# A minibinder at the strand edge of a bacterial glycosyl transferase

The target was a bacterial family 2 glycosyl transferase: MIHKYQNITIKYDQLDTLRLPVTEPFVLTVEWDGVKYEFLIRIKENSPHLLVFGAGGINPVGPRVGPPYFQRHSWMNDFEDSVIYYNDPTLYLGDILAGWGQGTKDRFYLKDIATILTKLIQKIQINPKNVLFYGSSGGGFMSLILAGFIKDSIALVDCPQTCITRWFFKPVVQSVLNVSYPNLSEQEVTKLFPERIDVIKFYNHIKYVPKIYYLQNVTCIHDVNNHLIPFISNLKYMDEGCVVNKVKVDLYYDKQPGHKDFPELAGHGALGKKETIDYINHVKNLQF

The starting design was a 64-residue minibinder: MKIEIDPDLEVEIIEKKDKGYPGLLITKDTDPEVSFNYDPEKITEEILESKLKVFRELKEELKK

Computed backbone of the complex, before any changes:
Amino acid sequence: MIHKYQNITIKYDQLDTLRLPVTEPFVLTVEWDGVKYEFLIRIKENSPHLLVFGAGGINPVGPRVGPPYFQRHSWMNDFEDSVIYYNDPTLYLGDILAGWGQGTKDRFYLKDIATILTKLIQKIQINPKNVLFYGSSGGGFMSLILAGFIKDSIALVDCPQTCITRWFFKPVVQSVLNVSYPNLSEQEVTKLFPERIDVIKFYNHIKYVPKIYYLQNVTCIHDVNNHLIPFISNLKYMDEGCVVNKVKVDLYYDKQPGHKDFPELAGHGALGKKETIDYINHVKNLQF
Amino acid sequence: MKIEIDPDLEVEIIEKKDKGYPGLLITKDTDPEVSFNYDPEKITEEILESKLKVFRELKEELKK
């Protein structure tokens, strides 16, 4: 996949002076204190909008290609806007299906991704109000966090996790905790790093809730009960002084079969390509 | 198909002209705003009841 693009590798301190290609898509690797932050970028100078895509979990069945993962990169030319796909460097820490941007005990990779994205947004001269973060599942979790870091931006999410430790597939949860927080129990991680694990606790930590368009498939009872409902319930208990932007919930019905080897995934999935593109184009212009 | 509106919810039907269907059920003046679309040619009692079940659960959480 990445072989067909120009590849640019820089150190973080070179990012401010880098001139971005504007005619063709490219892969940017930002090396920052021993971590590779990888992005697939296509700039459209005649659009005020930037769409930023986060990947969900890796398919548990079949061959694993290995990172970087730029889910939905094949949709790149269906948009008239600039697009950025980011990889989760947590996937390099071990053989895990999802990283949720956790990084390491000493370094929250989503914060670094947000820092790099802030500089890229400035370089391409995009107003943050025109930045839309899109993702489903784990990509939805990461989109909710990044929209909190990038003030005025919008998150459009489809069946996201809103708290990592409430994900129903516990072996996946344990695997990321083992690589990101070695020698810590789940209880210790949630006590020490609640803002990295739970989106509401992150929003309380930063005193800010972004504009959110929350798509939910009603056929996935686990997503509803463990992610949607607790997220909505806890929004009313935001700490004093928190800026709370509007959240919209859009319920849809899609009777998706589960994978034969993992029937518990039934109903957990995103809308198809056409419907998702239609929602992205609608929400990027939506007045909240 | 007839859609029964929950008398304990303030609900507004908004036409989605870009989708050509008149059936959007949306909570009026709530935060968060909750909605679902409605396709008269494809809606079944199962689909409607599945959406309404989640809609009602969200309403109950907002009342707490």
């Amino acid at each position: 996949m990445i072989h067909k693009y120009q590849n640019i590798t820089i150190k973080y301190d070179q990012l401010d002076t880098l001139r971005l290609p504007v005619t063709e898509p490219f892969v940017l690797t930002v090396e920052w204190d021993g971590v590779k932050y990888e992005f697939l970028i296509r700039i459209k100078e005649n659009s005020p909008h930037l769409l930023v895509f986060g990947a969900g979990g890796i398919n548990p069945v079949g061959p694993r290609v290995g990172p970087p993962y730029f889910q939905r990169h094949s949709w790149m030319n269906d948009f008239e806007d600039s697009v950025i796909y980011y990889n989760d460097p947590t996937l390099y820490l071990g053989d895990i299906l999802a990283g949720w941007g956790q990084g390491t005990k000493d370094r929250f990779y989503l914060k670094d991704i947000a820092t790099i994205l802030t500089k890229l947004i400035q370089k391409i001269q995009i107003n943050p109000k025109n930045v839309l973060f899109y993702g489903s599942s784990g990509g939805g979790f990461m989109s909710l966090i990044l929209a909190g870091f990038i003030k005025d931006s919008i998150a459009l999410v489809d069946c996201p996790q809103t708290c990592i430790t409430r994900w129903f597939f516990k072996p996946v949860v344990q695997s990321v905790l083992n690589v990101s927080y070695p020698n810590l129990s789940e209880q210790e991680v949630t006590k020490l790093f609640p803002e990295r694990i739970d989106v509401i606790k992150f929003y309380n930590h930063i005193k800010y809730v972004p504009k959110i368009y929350y798509l939910q498939n009603v056929t996935c009872i686990h997503d509803v009960n463990n992610h949607l409902i607790p997220f909505i319930s806890n929004l009313k208990y935001m700490d004093e002084g928190c800026v709370v932007n509007k959240v919209k919930v859009d319920l849809y019905y899609d009777k998706q079969p589960g994978h034969k080897d993992f029937p518990e995934l039934a109903g957990h999935g995103a809308l198809g390509k056409k419907e998702t593109i239609d929602y992205i184009n609608h929400v990027k212009n939506l007045q909240f | 198909m007839k859609i029964e509106i929950d008398p304990d919810l303030e609900v507004e039907i908004i036409e989605k002209k870009d989708k050509g269907y008149p059936g959007l059920l949306i909570t009026k003046d709530t935060d968060p705003e909750v909605s679902f679309n409605y396709d008269p040619e494809k809606i079944t009692e199962e689909i409607l009841e599945s959406k309404l079940k989640v809609f009602r659960e969200l309403k109950e959480e907002l009342k707490k």

The site combined an exposed strand edge with a largely hydrophobic surface beside it. The binder's fourth strand paired with target V247, V249 and L251 through backbone hydrogen bonds. Its helix lay alongside, running from target Y253 and K255, across V218, V224 and L228, to I232 and K236. All structures and outcomes here are computed predictions, and none was tested experimentally.

## The helix and the paired strand

In the presence of I47F, predicted binding appeared greatly diminished relative to the start. Binder I47, early in the helix, had rested against target Y253, and with phenylalanine there the binder could not be placed reliably. Two aromatic rings can pack well together, but this spot may have lacked room for a second one.

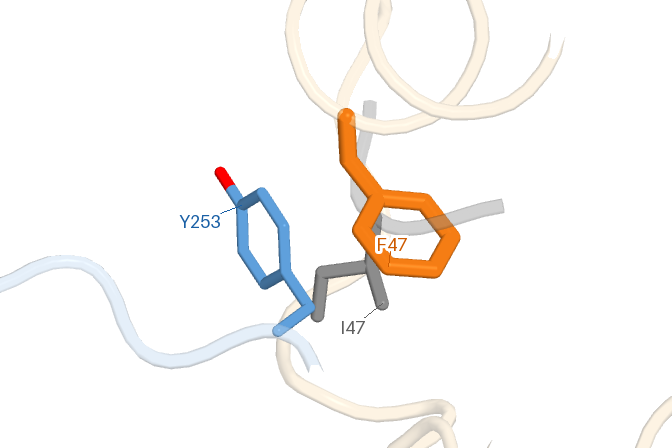
I47F is shown beside target Y253, with the old side chain gray, the new one orange and the target blue. Dashes in these pictures mark polar contacts in a single prediction; the text follows the consensus of the predictions, so the two can differ.

Together, E46Q, V54L and E57I probably left the binder holding the target far less tightly, as modelled. In the starting helix, E46 made a hydrogen bond to target Y253 and a salt bridge to K255, V54 sat against target V218, V224 and L251, and E57 touched target I229. No dependable pose emerged. Lost charge at 46 or crowding at 54 could have been responsible, but the effects could not be separated.

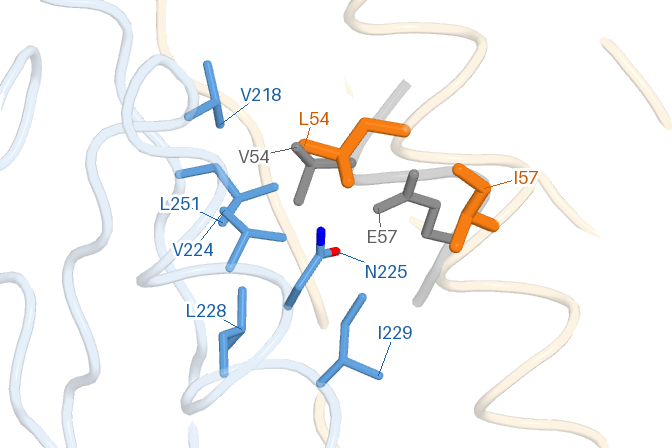
V54L and E57I are shown with target V218, V224, I229 and L251.

The short version for E33K was likely no change in predicted binding. This strand residue lost its salt bridge to target K248 and its backbone hydrogen bond to V247, keeping the one to V249. Tolerance of a charge reversal suggested that the salt bridge mattered little here. The start remained the best design so far.

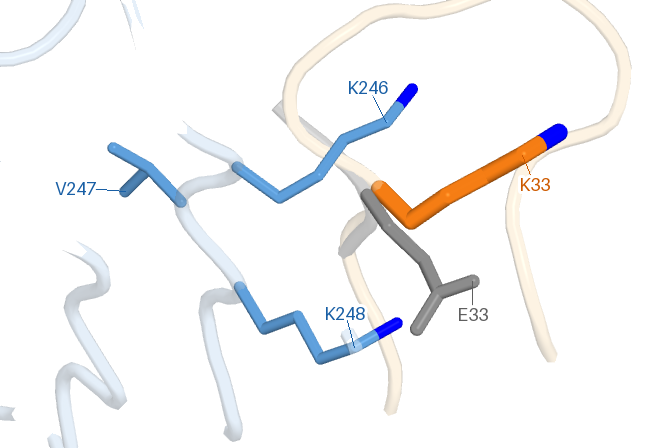
E33K is shown with target K246, V247 and K248.

What E46V with K64Y did to predicted binding was reduce it sharply. Binder E46 had engaged target Y253 and K255, while K64, just past the helix, made a backbone hydrogen bond to target K236. The new design had no convincing placement. Valine could supply neither of the glutamate's polar interactions, a plausible cause, although the tyrosine may have contributed.

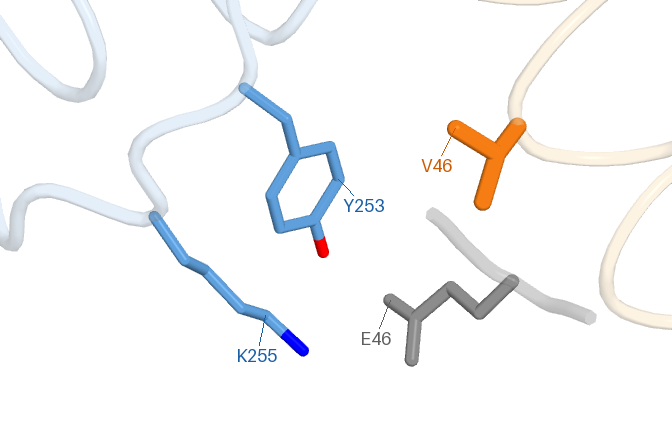
E46V is shown near target Y253 and K255, with the variant laid onto the earlier pose.

Once N37F, S50M and V54I were in the sequence, expected affinity was lower. Binder N37, on the strand, had only grazed target L251 and Y279. On the helix, S50 lay against target Y253 and V54 against target V218, V224 and L251. All three side chains grew, perhaps overfilling the interface, but the pose was too uncertain to tell.

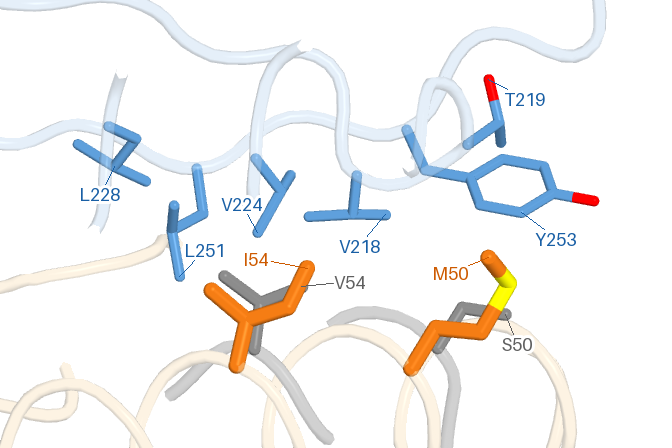
V54I and S50M are shown with target V218, V224, L251 and Y253.

The prediction for E33A placed it above the best design so far. Alanine gave up the salt bridge to target K248 but, unlike lysine, preserved the backbone hydrogen bonds to both V247 and V249. Strand pairing therefore seemed more important than charge in this background, though the contacts did not explain the gain itself. E33A was carried forward.

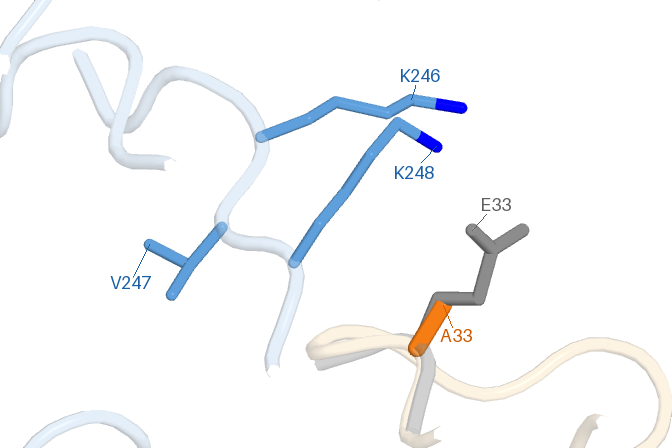
E33A is shown with target K246, V247 and K248.

## The hydrophobic surface beside the strand

With P32A and I47Y present, computed binding appeared much diminished. Binder P32 had nestled against target I232, L235 and V247, and I47 against target Y253. No trustworthy pose remained. Alanine offered less packing surface, and tyrosine put a ring where phenylalanine had already fared badly, so position 47 was a reasonable suspect without being isolated.

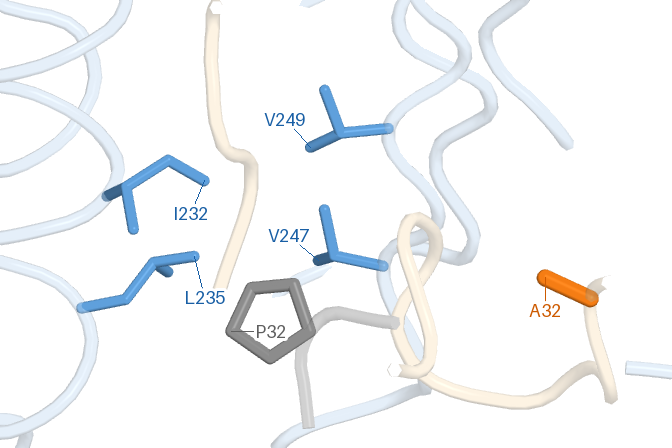
P32A is shown near target I232, L235 and V247, with the variant laid onto the earlier pose.

A33M and L58E probably left the binder attached far more loosely, by prediction. Binder A33 had contributed backbone pairing, whereas L58, on the helix, sat among target L228, I229, I232 and L251. The design could not be positioned with confidence. Burying a carboxylate among aliphatic side chains is costly, which made L58E the likelier cause, though methionine was never tested alone.

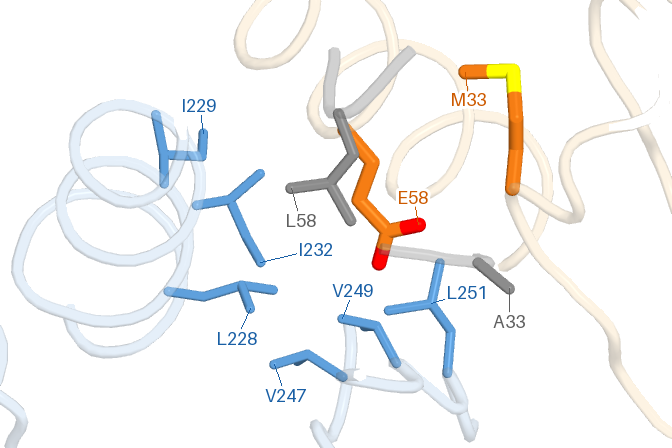
L58E and A33M are shown near target L228, I232, V247 and L251, with the variant laid onto the earlier pose.

## The binder's loops and the entry to the strand

For D18F, the short version was likely worse binding in the model. Binder D18, in a loop, had no persistent target contact. Phenylalanine reached target Y279 and H282, and neighbouring binder K19 also came against Y279. An aromatic ring suits such partners, so the added contacts did not account for the decline. The E33A design stayed in place.

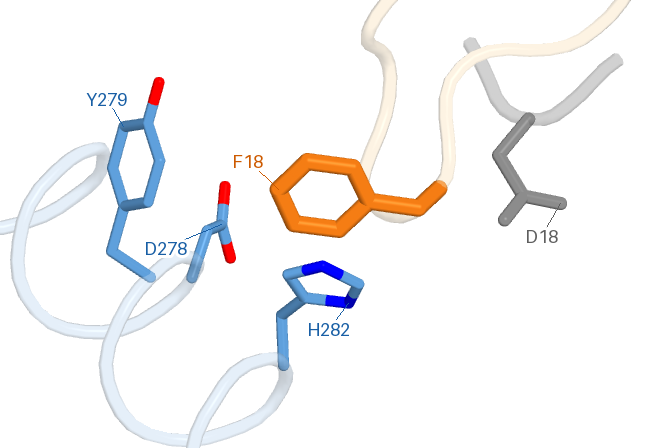
D18F is shown with target D278, Y279 and H282, with the old binder laid onto the new pose.

What D18F, P32I and A33E together did to predicted binding, relative to the best design so far, was improve it. Binder F18 lay against target D278, Y279 and H282. I32 touched target L235, giving up the proline's contacts with I232 and V247. The restored E33 kept its backbone pairing and formed salt bridges with target K246 and K248.

Elsewhere, binder D31 gained a contact with target V244 and a backbone hydrogen bond to V247, and binder E46 settled against target Y253. Extended strand pairing may have helped. Since D18F alone had hurt and alanine had earlier beaten glutamate at 33, the benefit seemed to depend on I32 or on the combination. All three were carried forward.

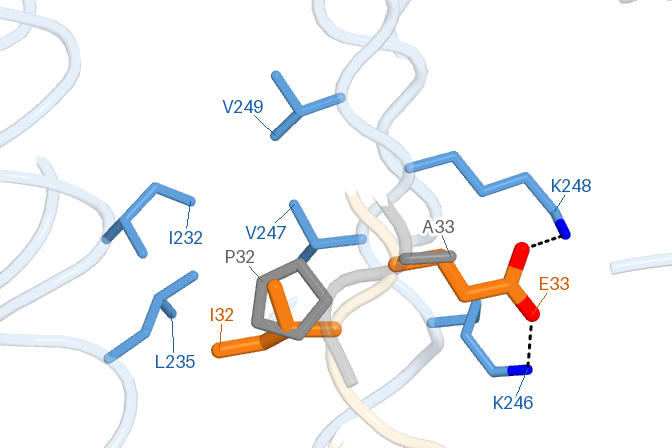
A33E and P32I are shown with target L235, K246, V247 and K248.

Once K17G was added, predicted affinity was higher. Neither lysine nor glycine at this loop position made lasting contact with the target, and the only shift was that binder D31 moved from target V244 to V243. Glycine may have eased the backbone next to F18, but the contacts offered no clear explanation. The substitution was kept.

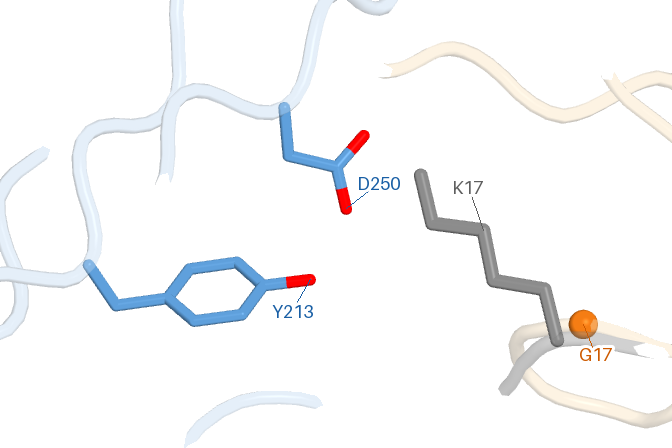
K17G is shown with target Y213 and D250.

Modelling placed T30D with D31T above the best design so far. Binder position 30, in the loop before the strand, only brushed target K246 with either residue. T31 retained the backbone hydrogen bond to target V247 and leaned on V244 instead of V243, while binder F18 lost touch with target D278. Threonine favors strands, and an aspartate near a lysine could be electrostatically useful, but neither was tested alone. Both were carried forward.

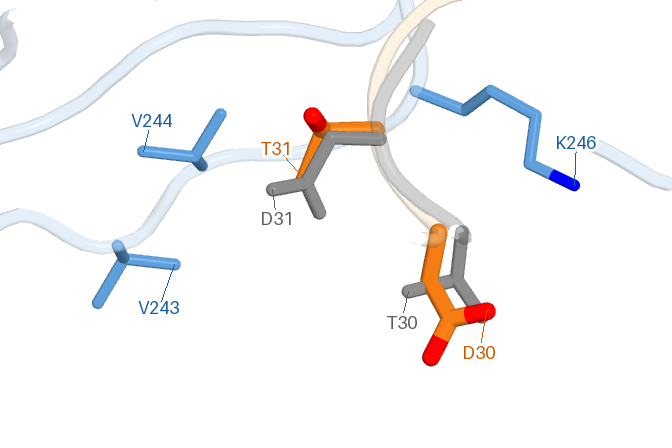
D31T and T30D are shown with target V243, V244 and K246.

## The polar rim and the helix face

In the presence of K19P and E57K, modelled binding appeared diminished. Binder K19 had formed a salt bridge with target D278, whereas proline made no stable contact. On the helix, position 57 exchanged packing against target I229 for a hydrogen bond to N225. Binder F18 regained target D278 and binder S35 added a hydrogen bond to the target V249 backbone, apparently without compensating. Either lost interaction, or a stiffer loop, could have mattered, and the pair was dropped.

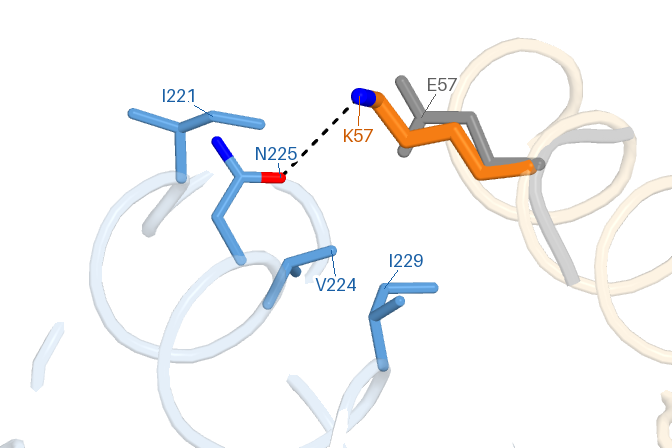
E57K is shown with target I221, V224, N225 and I229.

By prediction, S50V probably left the binder gripping less tightly. Valine kept the serine's contact with target Y253 and also reached V218, but binder E46 no longer packed against Y253. The same extra F18 and S35 contacts appeared as in the preceding design. A β-branched residue may have sat poorly in the helix or disturbed the fit around the tyrosine, and serine was retained.

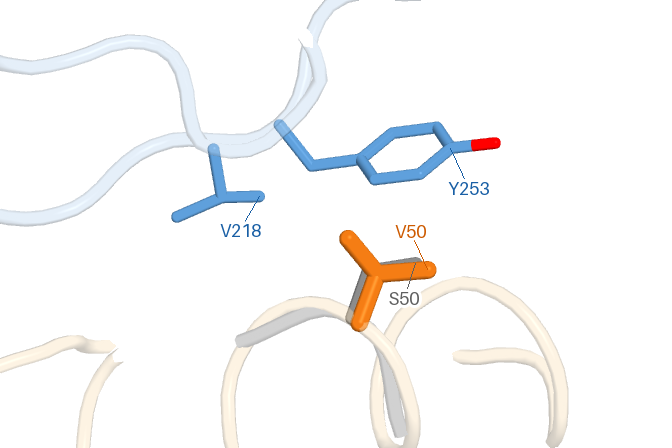
S50V is shown with target V218 and Y253.

## The interface as a whole

The best design overall carried K17G, D18F, T30D, D31T and P32I. It ranked far above the start, with a confidently predicted interface.

Its sequence was: MKIEIDPDLEVEIIEKGFKGYPGLLITKDDTIEVSFNYDPEKITEEILESKLKVFRELKEELKK

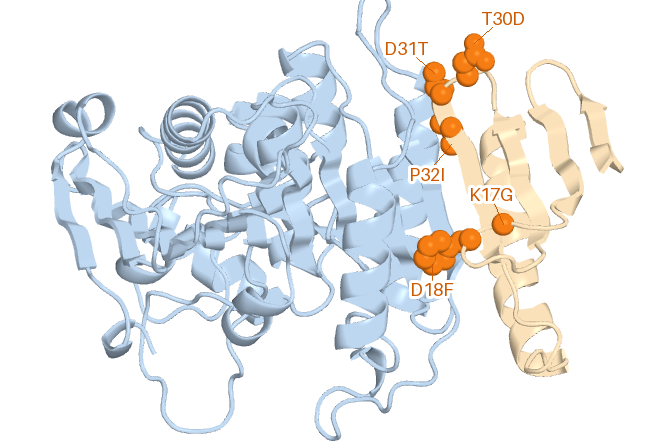
The final complex is shown with the target pale blue, the binder pale orange and the side chains that differ from the start as orange spheres.

The predictions favored a binder strand whose backbone at 31, 33 and 35 paired with target V247, V249 and L251, with hydrophobic side chains at 32, 34 and 36. Alanine or glutamate served at 33, depending on the surrounding sequence. On the binder helix, they favored aliphatic V54, L58 and L62 over the hydrophobic surface, and an acidic E46, an aliphatic I47 and a small S50 around target Y253. In the binder loop, glycine helped at 17, K19 paired with target D278, and an aromatic residue at 18 was favored only alongside the strand substitutions.

The predictions argued most directly against phenylalanine at 47 and valine at 50. With less certainty, because the substitutions came in groups, they also disfavored tyrosine at 47, a charge at 58, loss of the acid at 46, extra bulk at 54, and proline at 19 with lysine at 57.